# Reshaping a minibinder against a Streptomyces STAS domain protein

The surface covered by this binder was a stretch of helices and neighbouring loops on a STAS domain-containing protein from an unclassified Streptomyces. It mixed nonpolar and aromatic side chains with acidic loop residues and several arginines. The binder was a 64-residue minibinder with three helices.

Target sequence: MGIDNGHPDFAPYGTDSLPEHFPPPGRHARSRLDRGVVVVEFCGVIDLSNIPEIRAYTDAVTARHGVRLIVDLRPVEFLDCSTLGVLCRIRRRLLERDGHLALVCVRSWHLGILKAAGLHTLFEPLATLEDAWNHGGATRRQPSRGG

Starting binder: MSLRSILEEFRELLRRPHREGNEEAMAEIVRAFVERFRRYLESGGGEASDDEEDIRLFYEAMRR

Co-folded model of the target and the binder:
Amino acid sequence: MGIDNGHPDFAPYGTDSLPEHFPPPGRHARSRLDRGVVVVEFCGVIDLSNIPEIRAYTDAVTARHGVRLIVDLRPVEFLDCSTLGVLCRIRRRLLERDGHLALVCVRSWHLGILKAAGLHTLFEPLATLEDAWNHGGATRRQPSRGG
Amino acid sequence: MSLRSILEEFRELLRRPHREGNEEAMAEIVRAFVERFRRYLESGGGEASDDEEDIRLFYEAMRR
Repeated sequence: MGIDNGHPDFAPYGTDSLPEHFPPPGRHARSRLDRGVVVVEFCGVIDLSNIPEIRAYTDAVTARHGVRLIVDLRPVEFLDCSTLGVLCRIRRRLLERDGHLALVCVRSWHLGILKAAGLHTLFEPLATLEDAWNHGGATRRQPSRGG
Repeated sequence: MSLRSILEEFRELLRRPHREGNEEAMAEIVRAFVERFRRYLESGGGEASDDEEDIRLFYEAMRR
């Protein structure tokens, strides 16, 4: 049994164009390239016990300049406060590199954690991948720095 | 108290509310974590560790 991505619907772009530094899929995270946007999907339990692995994964994905990233939390069963730190790290790394972040998150538990931490308005979590792609367009209508 | 011990304590505190779907208890725990973390940083914080850096970035984002 090979990689779970053995039958990709996005084969022409997902495998041939992925940079060498993209990490292989793991138990809790996987990524793909979809129409020029990197989609990272987390799943299962994300907590202090695996944060170093998650951090290394997302550091690799956010290493290049100008990355447009969607983080999809829909398959996550549980996350703790250490996950909030990694999300903020992802955001900061992208900002420093002229990238863009959109977050997909629908479970009331996870949304509640973001709200209680004061991060909900910062991340503006979205319900679907389609909305996340459109979020980049909405961001473009309001450039705060000409650059 | 080390940053790792703080993170571990709050992970354990979230387990029961998560099982029970108790979002009010969860929100209280998360707000308490924010306060505990703020005090940790004000007391001189810590070392250049990856966990410390993540938490400092969280604090910066929260302040906006």

All structures were models, and computation rather than experiment decided whether a swap helped, hurt or left predicted binding unchanged. Each round made one swap in the baseline, meaning the best design up to that point.

## 1. Tryptophan in place of Leu7

Leu7, in the binder's first helix, rested against the target's Leu48 and Ser82. With tryptophan there, the design scored below the baseline. The indole reached the same partners, so its extra bulk found nothing new to cover and may have fitted less neatly than leucine.

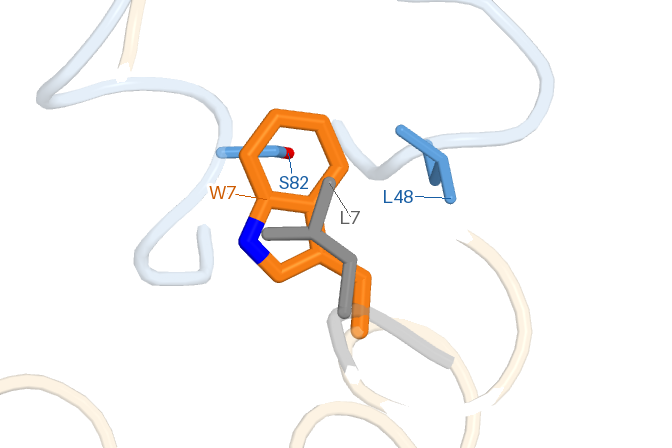
Tryptophan (orange) in place of Leu7 (gray), with the target's Leu48 and Ser82 in blue. Only one of the repeated predictions is pictured each time, with dashes for its possible hydrogen bonds; a bond that most other predictions lack is treated as absent in the text.

## 2. Asparagine in place of Leu14

Further along that helix, Leu14 lay on the target's Phe78 and Asp80. Asparagine scored far below the baseline. It left both partners and only grazed target Trp109, while binder Arg11 stopped packing on target Asp80. A short polar amide was probably a poor substitute for a nonpolar side chain fitted against an aromatic ring.

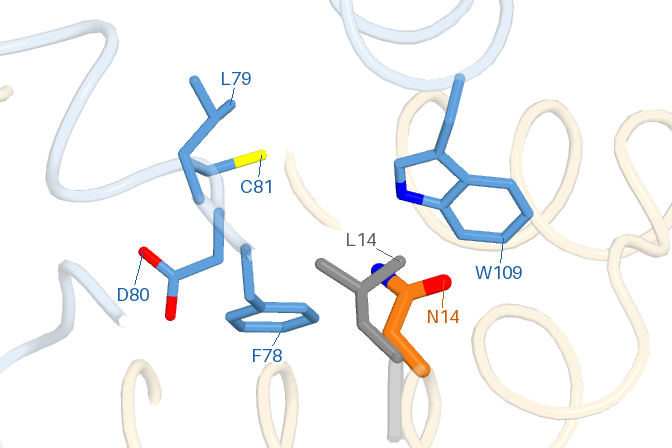
Asparagine in place of Leu14, near target Phe78, Asp80 and Trp109.

## 3. Aspartate in place of Glu60

Glu60, in the binder's third helix, formed a salt bridge with the target's Arg92. The shorter acid came out about level with the baseline and was not kept. Aspartate made no lasting contact with the target, which suggested that this peripheral bridge contributed little.

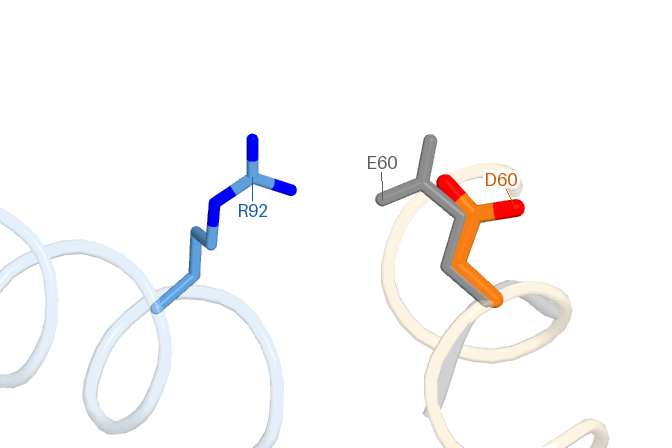
Aspartate in place of Glu60, with target Arg92.

## 4. Alanine in place of Pro17

Near the end of the binder's first helix, Pro17 leaned on the target's Trp109. The alanine version scored above the baseline and replaced it. Ala17 still touched Trp109, and binder Arg15 now lay against target Phe78. Proline lacks the backbone NH that a helix uses for hydrogen bonding, so alanine may have let this turn settle more comfortably.

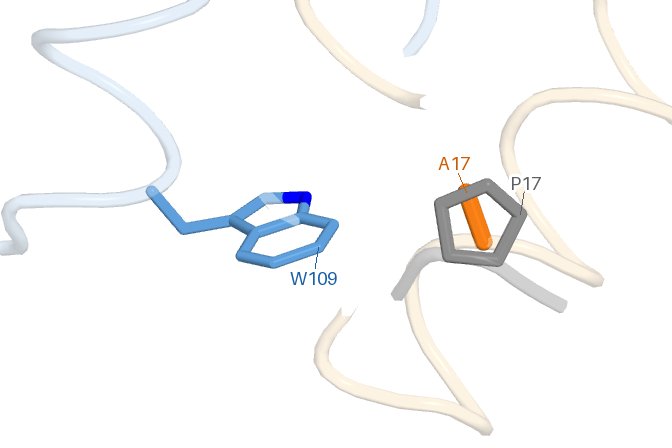
Alanine in place of Pro17, beside target Trp109.

## 5. Histidine in place of Val30

Val30, in the binder's second helix, sat on a nonpolar patch formed by the target's Ile113, Ala116 and Ala117. Histidine dropped the design far below the baseline. It retained Ile113 and Ala116 but lost Ala117, and binder Arg11 came off target Asp80. The larger, polar ring was probably hard to bury against side chains offering no hydrogen bonds.

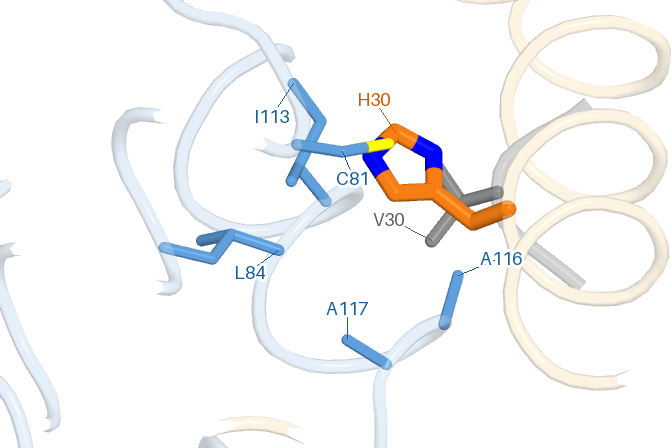
Histidine in place of Val30, facing target Ile113, Ala116 and Ala117.

## 6. Leucine in place of Phe33

About a turn later, the binder's Phe33 touched the target's Cys81. Leucine scored below the baseline. The Cys81 contact survived, although a salt bridge between binder Arg15 and target Asp47 disappeared. The broad, flat ring may have filled this space, or braced the binder's helices, in a way leucine could not.

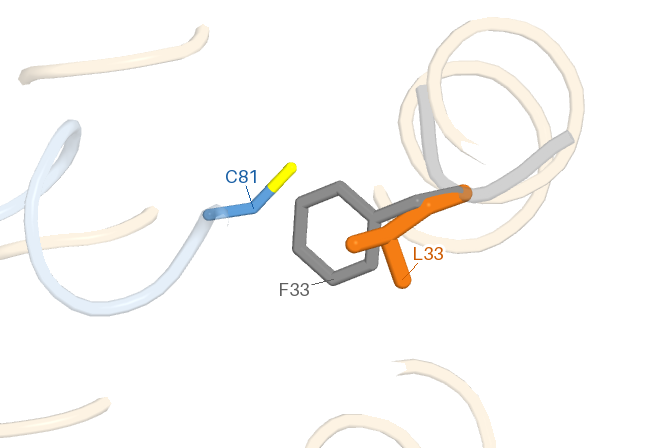
Leucine in place of Phe33, next to target Cys81.

## 7. Leucine in place of Asp54

Asp54, in the binder's third helix, lay over the target's Gly85 and formed salt bridges to its Arg55 and Arg89. The leucine variant finished below the baseline. It packed against all of these and target Val86, but could not pair with a charge. Binder Glu53 picked up bridges to both arginines while binder Asp51 lost its bridge to Arg55. Apparently neither that reshuffle nor the added packing made up for an acid placed between the positive charges.

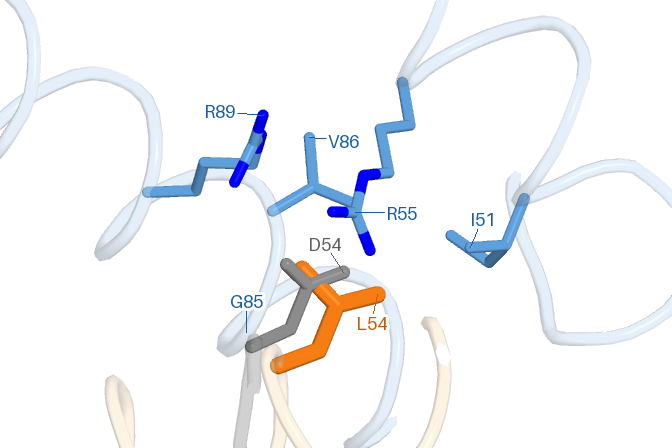
Leucine in place of Asp54, among target Arg55, Gly85, Val86 and Arg89.

## 8. Valine in place of Ala27

Ala27, in the binder's second helix, only brushed the target's Ala116. Valine scored about the same as the baseline, so alanine stayed. The larger side chain made a fuller contact with Ala116, but the gain was perhaps too small to matter, or was offset by valine's weaker preference for helices.

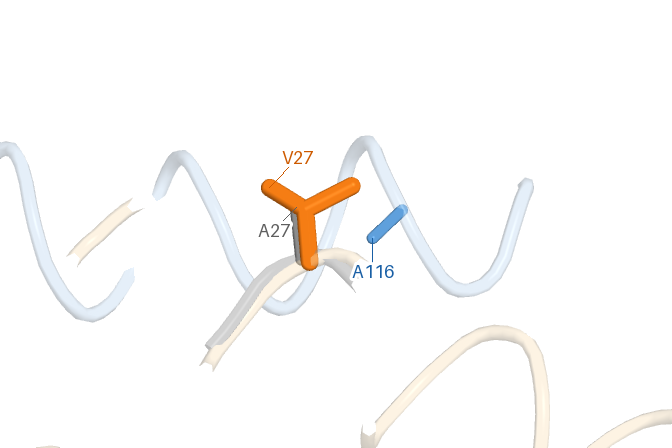
Valine in place of Ala27, beside target Ala116.

## 9. Tyrosine in place of Leu14

This round returned to the binder's Leu14 and its contacts with target Phe78 and Asp80. Tyrosine landed far below the baseline. It kept both partners and reached target Ile113, but binder Met26 lost its hold on target Gly112 and Ile113, and binder Arg11 again stopped packing on Asp80. The ring probably crowded its neighbours. Taken with the asparagine result, this pointed to a site wanting both leucine's size and its nonpolar character.

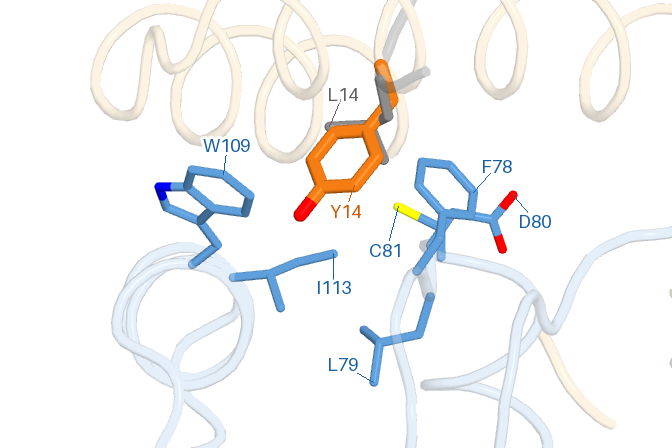
Tyrosine in place of Leu14, near target Phe78, Asp80 and Ile113.

## 10. Valine in place of Ala61

The binder's Ala61, late in the third helix, sat just within reach of target Cys88, Leu119 and Leu122. Valine scored neither above nor below the baseline to any real degree and was dropped. It settled against both leucines, while salt bridges elsewhere were both gained and lost. The extra nonpolar contact brought no evident net benefit.

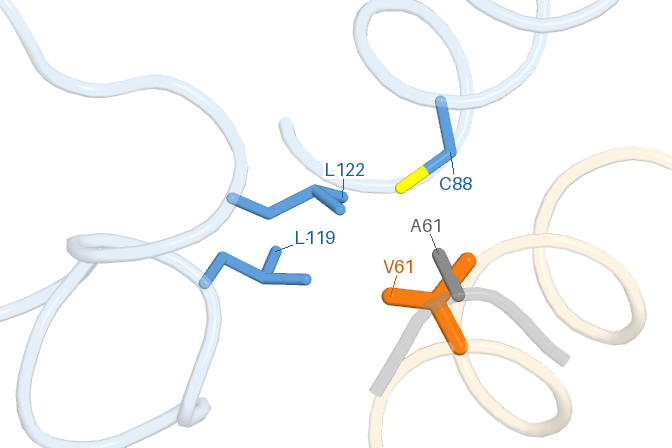
Valine in place of Ala61, with target Cys88, Leu119 and Leu122.

## 11. Lysine in place of Arg31

Arg31, in the binder's second helix, had only a glancing contact with the target's Ala116. The result with lysine was essentially a tie, and arginine remained. Lysine was just as distant and preserved the charge, consistent with a position that had little part in the interface.

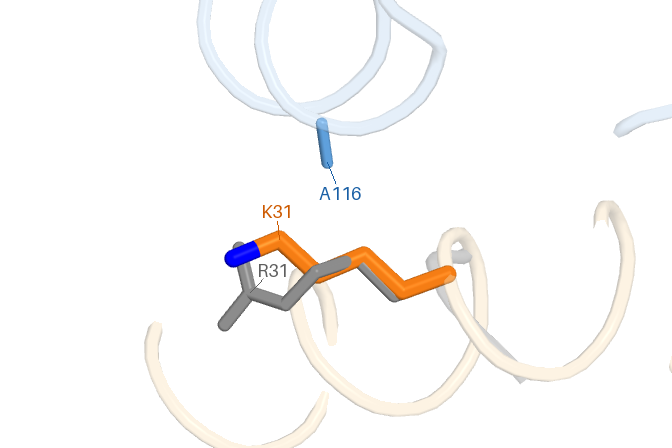
Lysine in place of Arg31, near target Ala116.

## 12. Arginine in place of Leu7

The binder's Leu7, lying against target Leu48 and Ser82, was changed again. Arginine scored below the baseline. It still touched Leu48 and hydrogen-bonded to Ser82, but brought positive charge close to target Arg55. Binder His18 also lost its hydrogen bond to the backbone of target Glu77. Repulsion may have contributed, though tryptophan's earlier loss suggested that a compact side chain simply suited this spot.

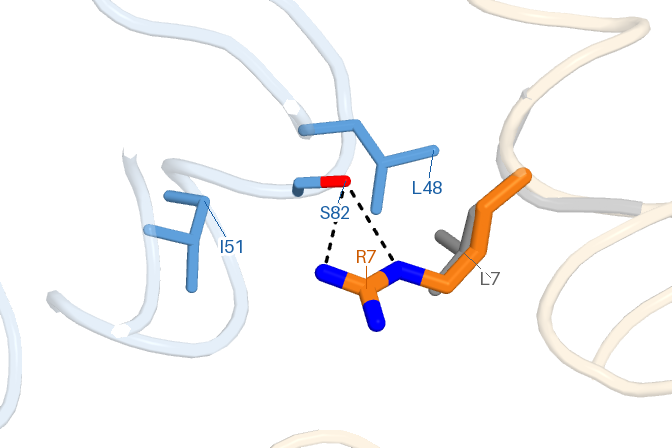
Arginine in place of Leu7, with target Leu48 and Ser82.

## 13. Asparagine in place of Phe58

Phe58, in the binder's third helix, nestled among the target's Leu84, Cys88, Ala117 and Leu119. Asparagine put the design below the baseline. In a shifted pose, it met target Gly85 and Arg89 instead, and binder Asp50 lost its salt bridge to target Arg55. Binder Met62 picked up target Leu119, but pulling the ring out of its hydrophobic pocket was the likely cost.

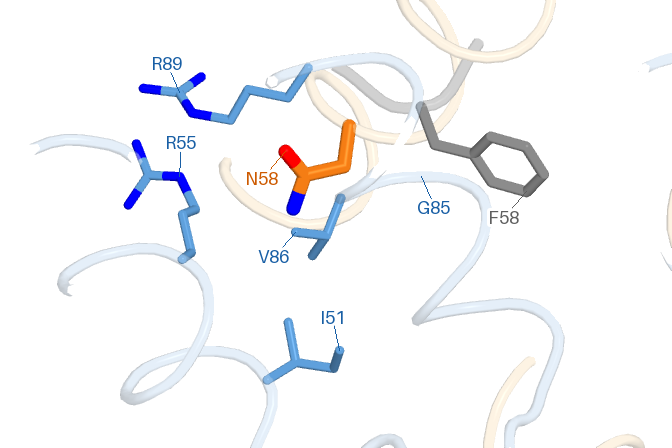
Asparagine in place of Phe58, with the old binder laid onto the new pose and target Arg55, Gly85 and Arg89 shown.

## 14. Phenylalanine in place of Glu23

In the baseline, Glu23 of the binder's second helix lay against the target's Trp109. Phenylalanine scored above that design and was carried forward alongside Ala17. The ring packed on both Trp109 and target Ser108, and an aromatic face was plausibly a better neighbour for the indole than a carboxylate. Elsewhere, binder Glu53 gained a bridge to target Arg89, and binder Glu60 lost its bridge to target Arg92.

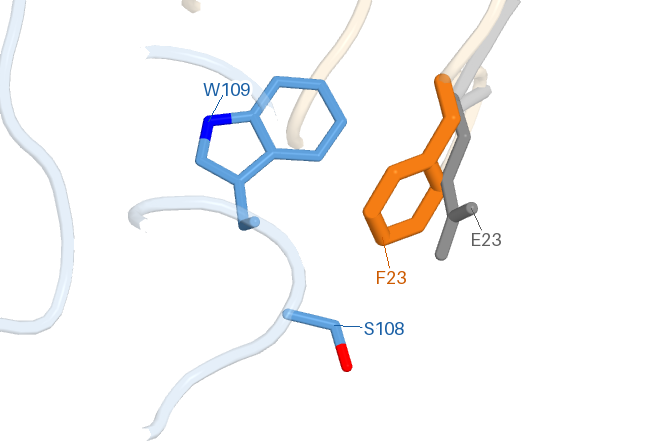
Phenylalanine in place of Glu23, against target Ser108 and Trp109.

## 15. Valine in place of Phe33

The binder's Phe33 still rested on target Cys81. Valine fell far below the new baseline. It too touched Cys81, as binder Val30 now did, but polar links broke across the interface: binder Arg15 to target Asp47, binder His18 to target Glu77, and binder Glu53 to target Arg89. Such scattered losses suggested that the ring helped hold the helices in position.

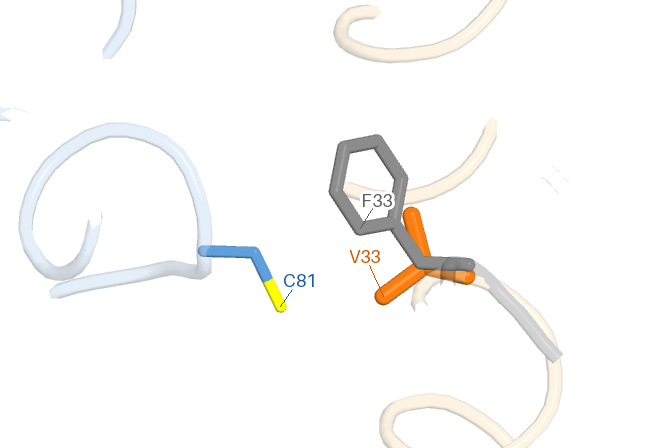
Valine in place of Phe33, beside target Cys81.

## 16. Tyrosine in place of Phe23

The recently installed Phe23 of the binder covered target Ser108 and Trp109. Tyrosine scored on a par with it, and phenylalanine was retained. The packing was preserved and a hydrogen bond to Ser108 appeared, without any clear gain. The aromatic ring they shared was therefore probably the useful feature.

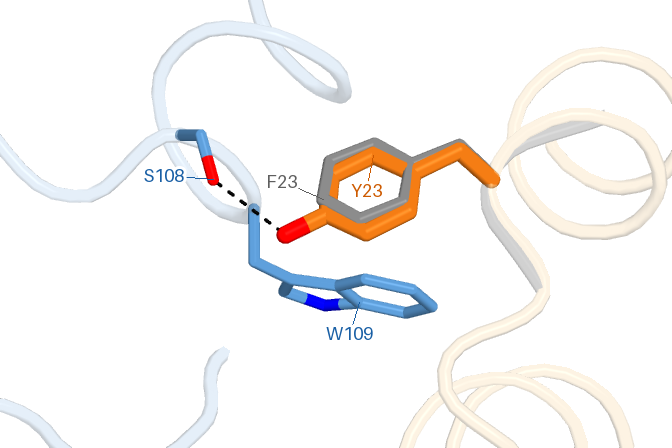
Tyrosine in place of Phe23, with target Ser108 and Trp109.

## 17. Isoleucine in place of Phe33

Another swap was made at the binder's Phe33, opposite target Cys81. This design scored far below the baseline. Ile33 touched Cys81, joined by binder Val30 and Phe37, while binder Arg11 stopped packing on target Asp47 and Asp80, and binder Glu8 left target Leu48. All three aliphatic replacements had kept the cysteine contact, so that contact alone could not explain phenylalanine's advantage. Its volume and shape probably mattered, and valine and isoleucine may have fared worst because branching next to the backbone suits helices poorly.

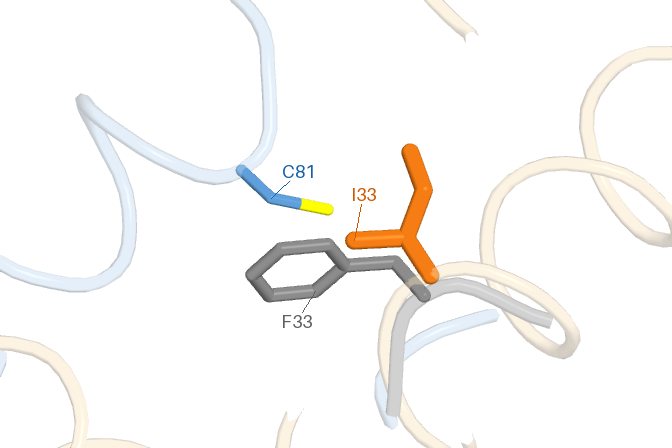
Isoleucine in place of Phe33, next to target Cys81.

## 18. Tryptophan in place of Glu8

Glu8, in the binder's first helix, touched the target's Leu48. Tryptophan left the design roughly even with the baseline and was not adopted. It covered Leu48 and extended to target Ser49, but this position, probably at the exposed rim, gained nothing clear from the larger surface.

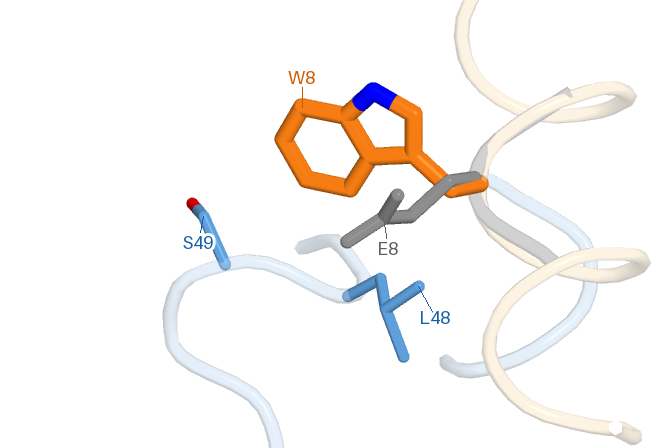
Tryptophan in place of Glu8, beside target Leu48 and Ser49.

## What the predictions favored

The best design came from round 14 and carried alanine in place of Pro17 and phenylalanine in place of Glu23. It scored far above the starting binder, and its interface was predicted with confidence.

Final binder: MSLRSILEEFRELLRRAHREGNFEAMAEIVRAFVERFRRYLESGGGEASDDEEDIRLFYEAMRR

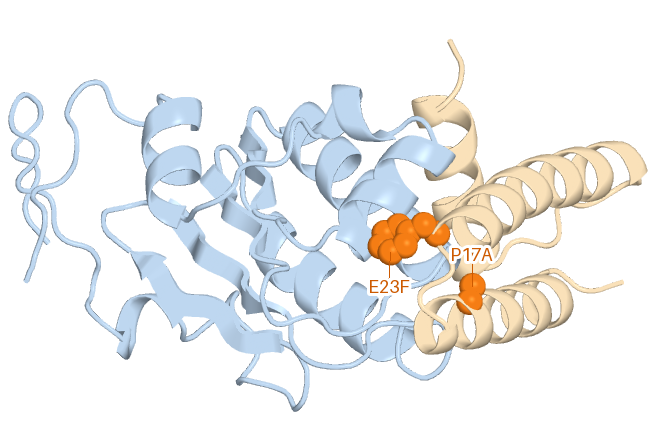
The final complex, with the target pale blue, the binder pale orange and the changed side chains, Ala17 and Phe23, as orange spheres.

Both gains came beside the target's Trp109, where the predictions favored alanine over proline at binder position 17 and an aromatic ring, phenylalanine or tyrosine, at 23. Binder His18 and Met26 also lined that tryptophan but were never varied.

The modelled interface otherwise relied on well-fitted nonpolar side chains. These were the binder's Leu7 on target Leu48, Leu14 on target Phe78, Val30 on target Ala116 and Ala117, Phe33 over target Cys81, and Phe58 among target Leu84, Ala117 and Leu119. Among the charged positions, an acid was preferred at binder 54, between target Arg55 and Arg89, whereas the bridge to target Arg92 appeared dispensable.

The predictions argued against bulkier or polar residues at binder positions 7, 14 and 30, against giving up the rings at 33 and 58, and against trading the charge at 54 for nonpolar packing. Extra contact at 8, 27 or 61 was tolerated but brought no predicted gain in binding.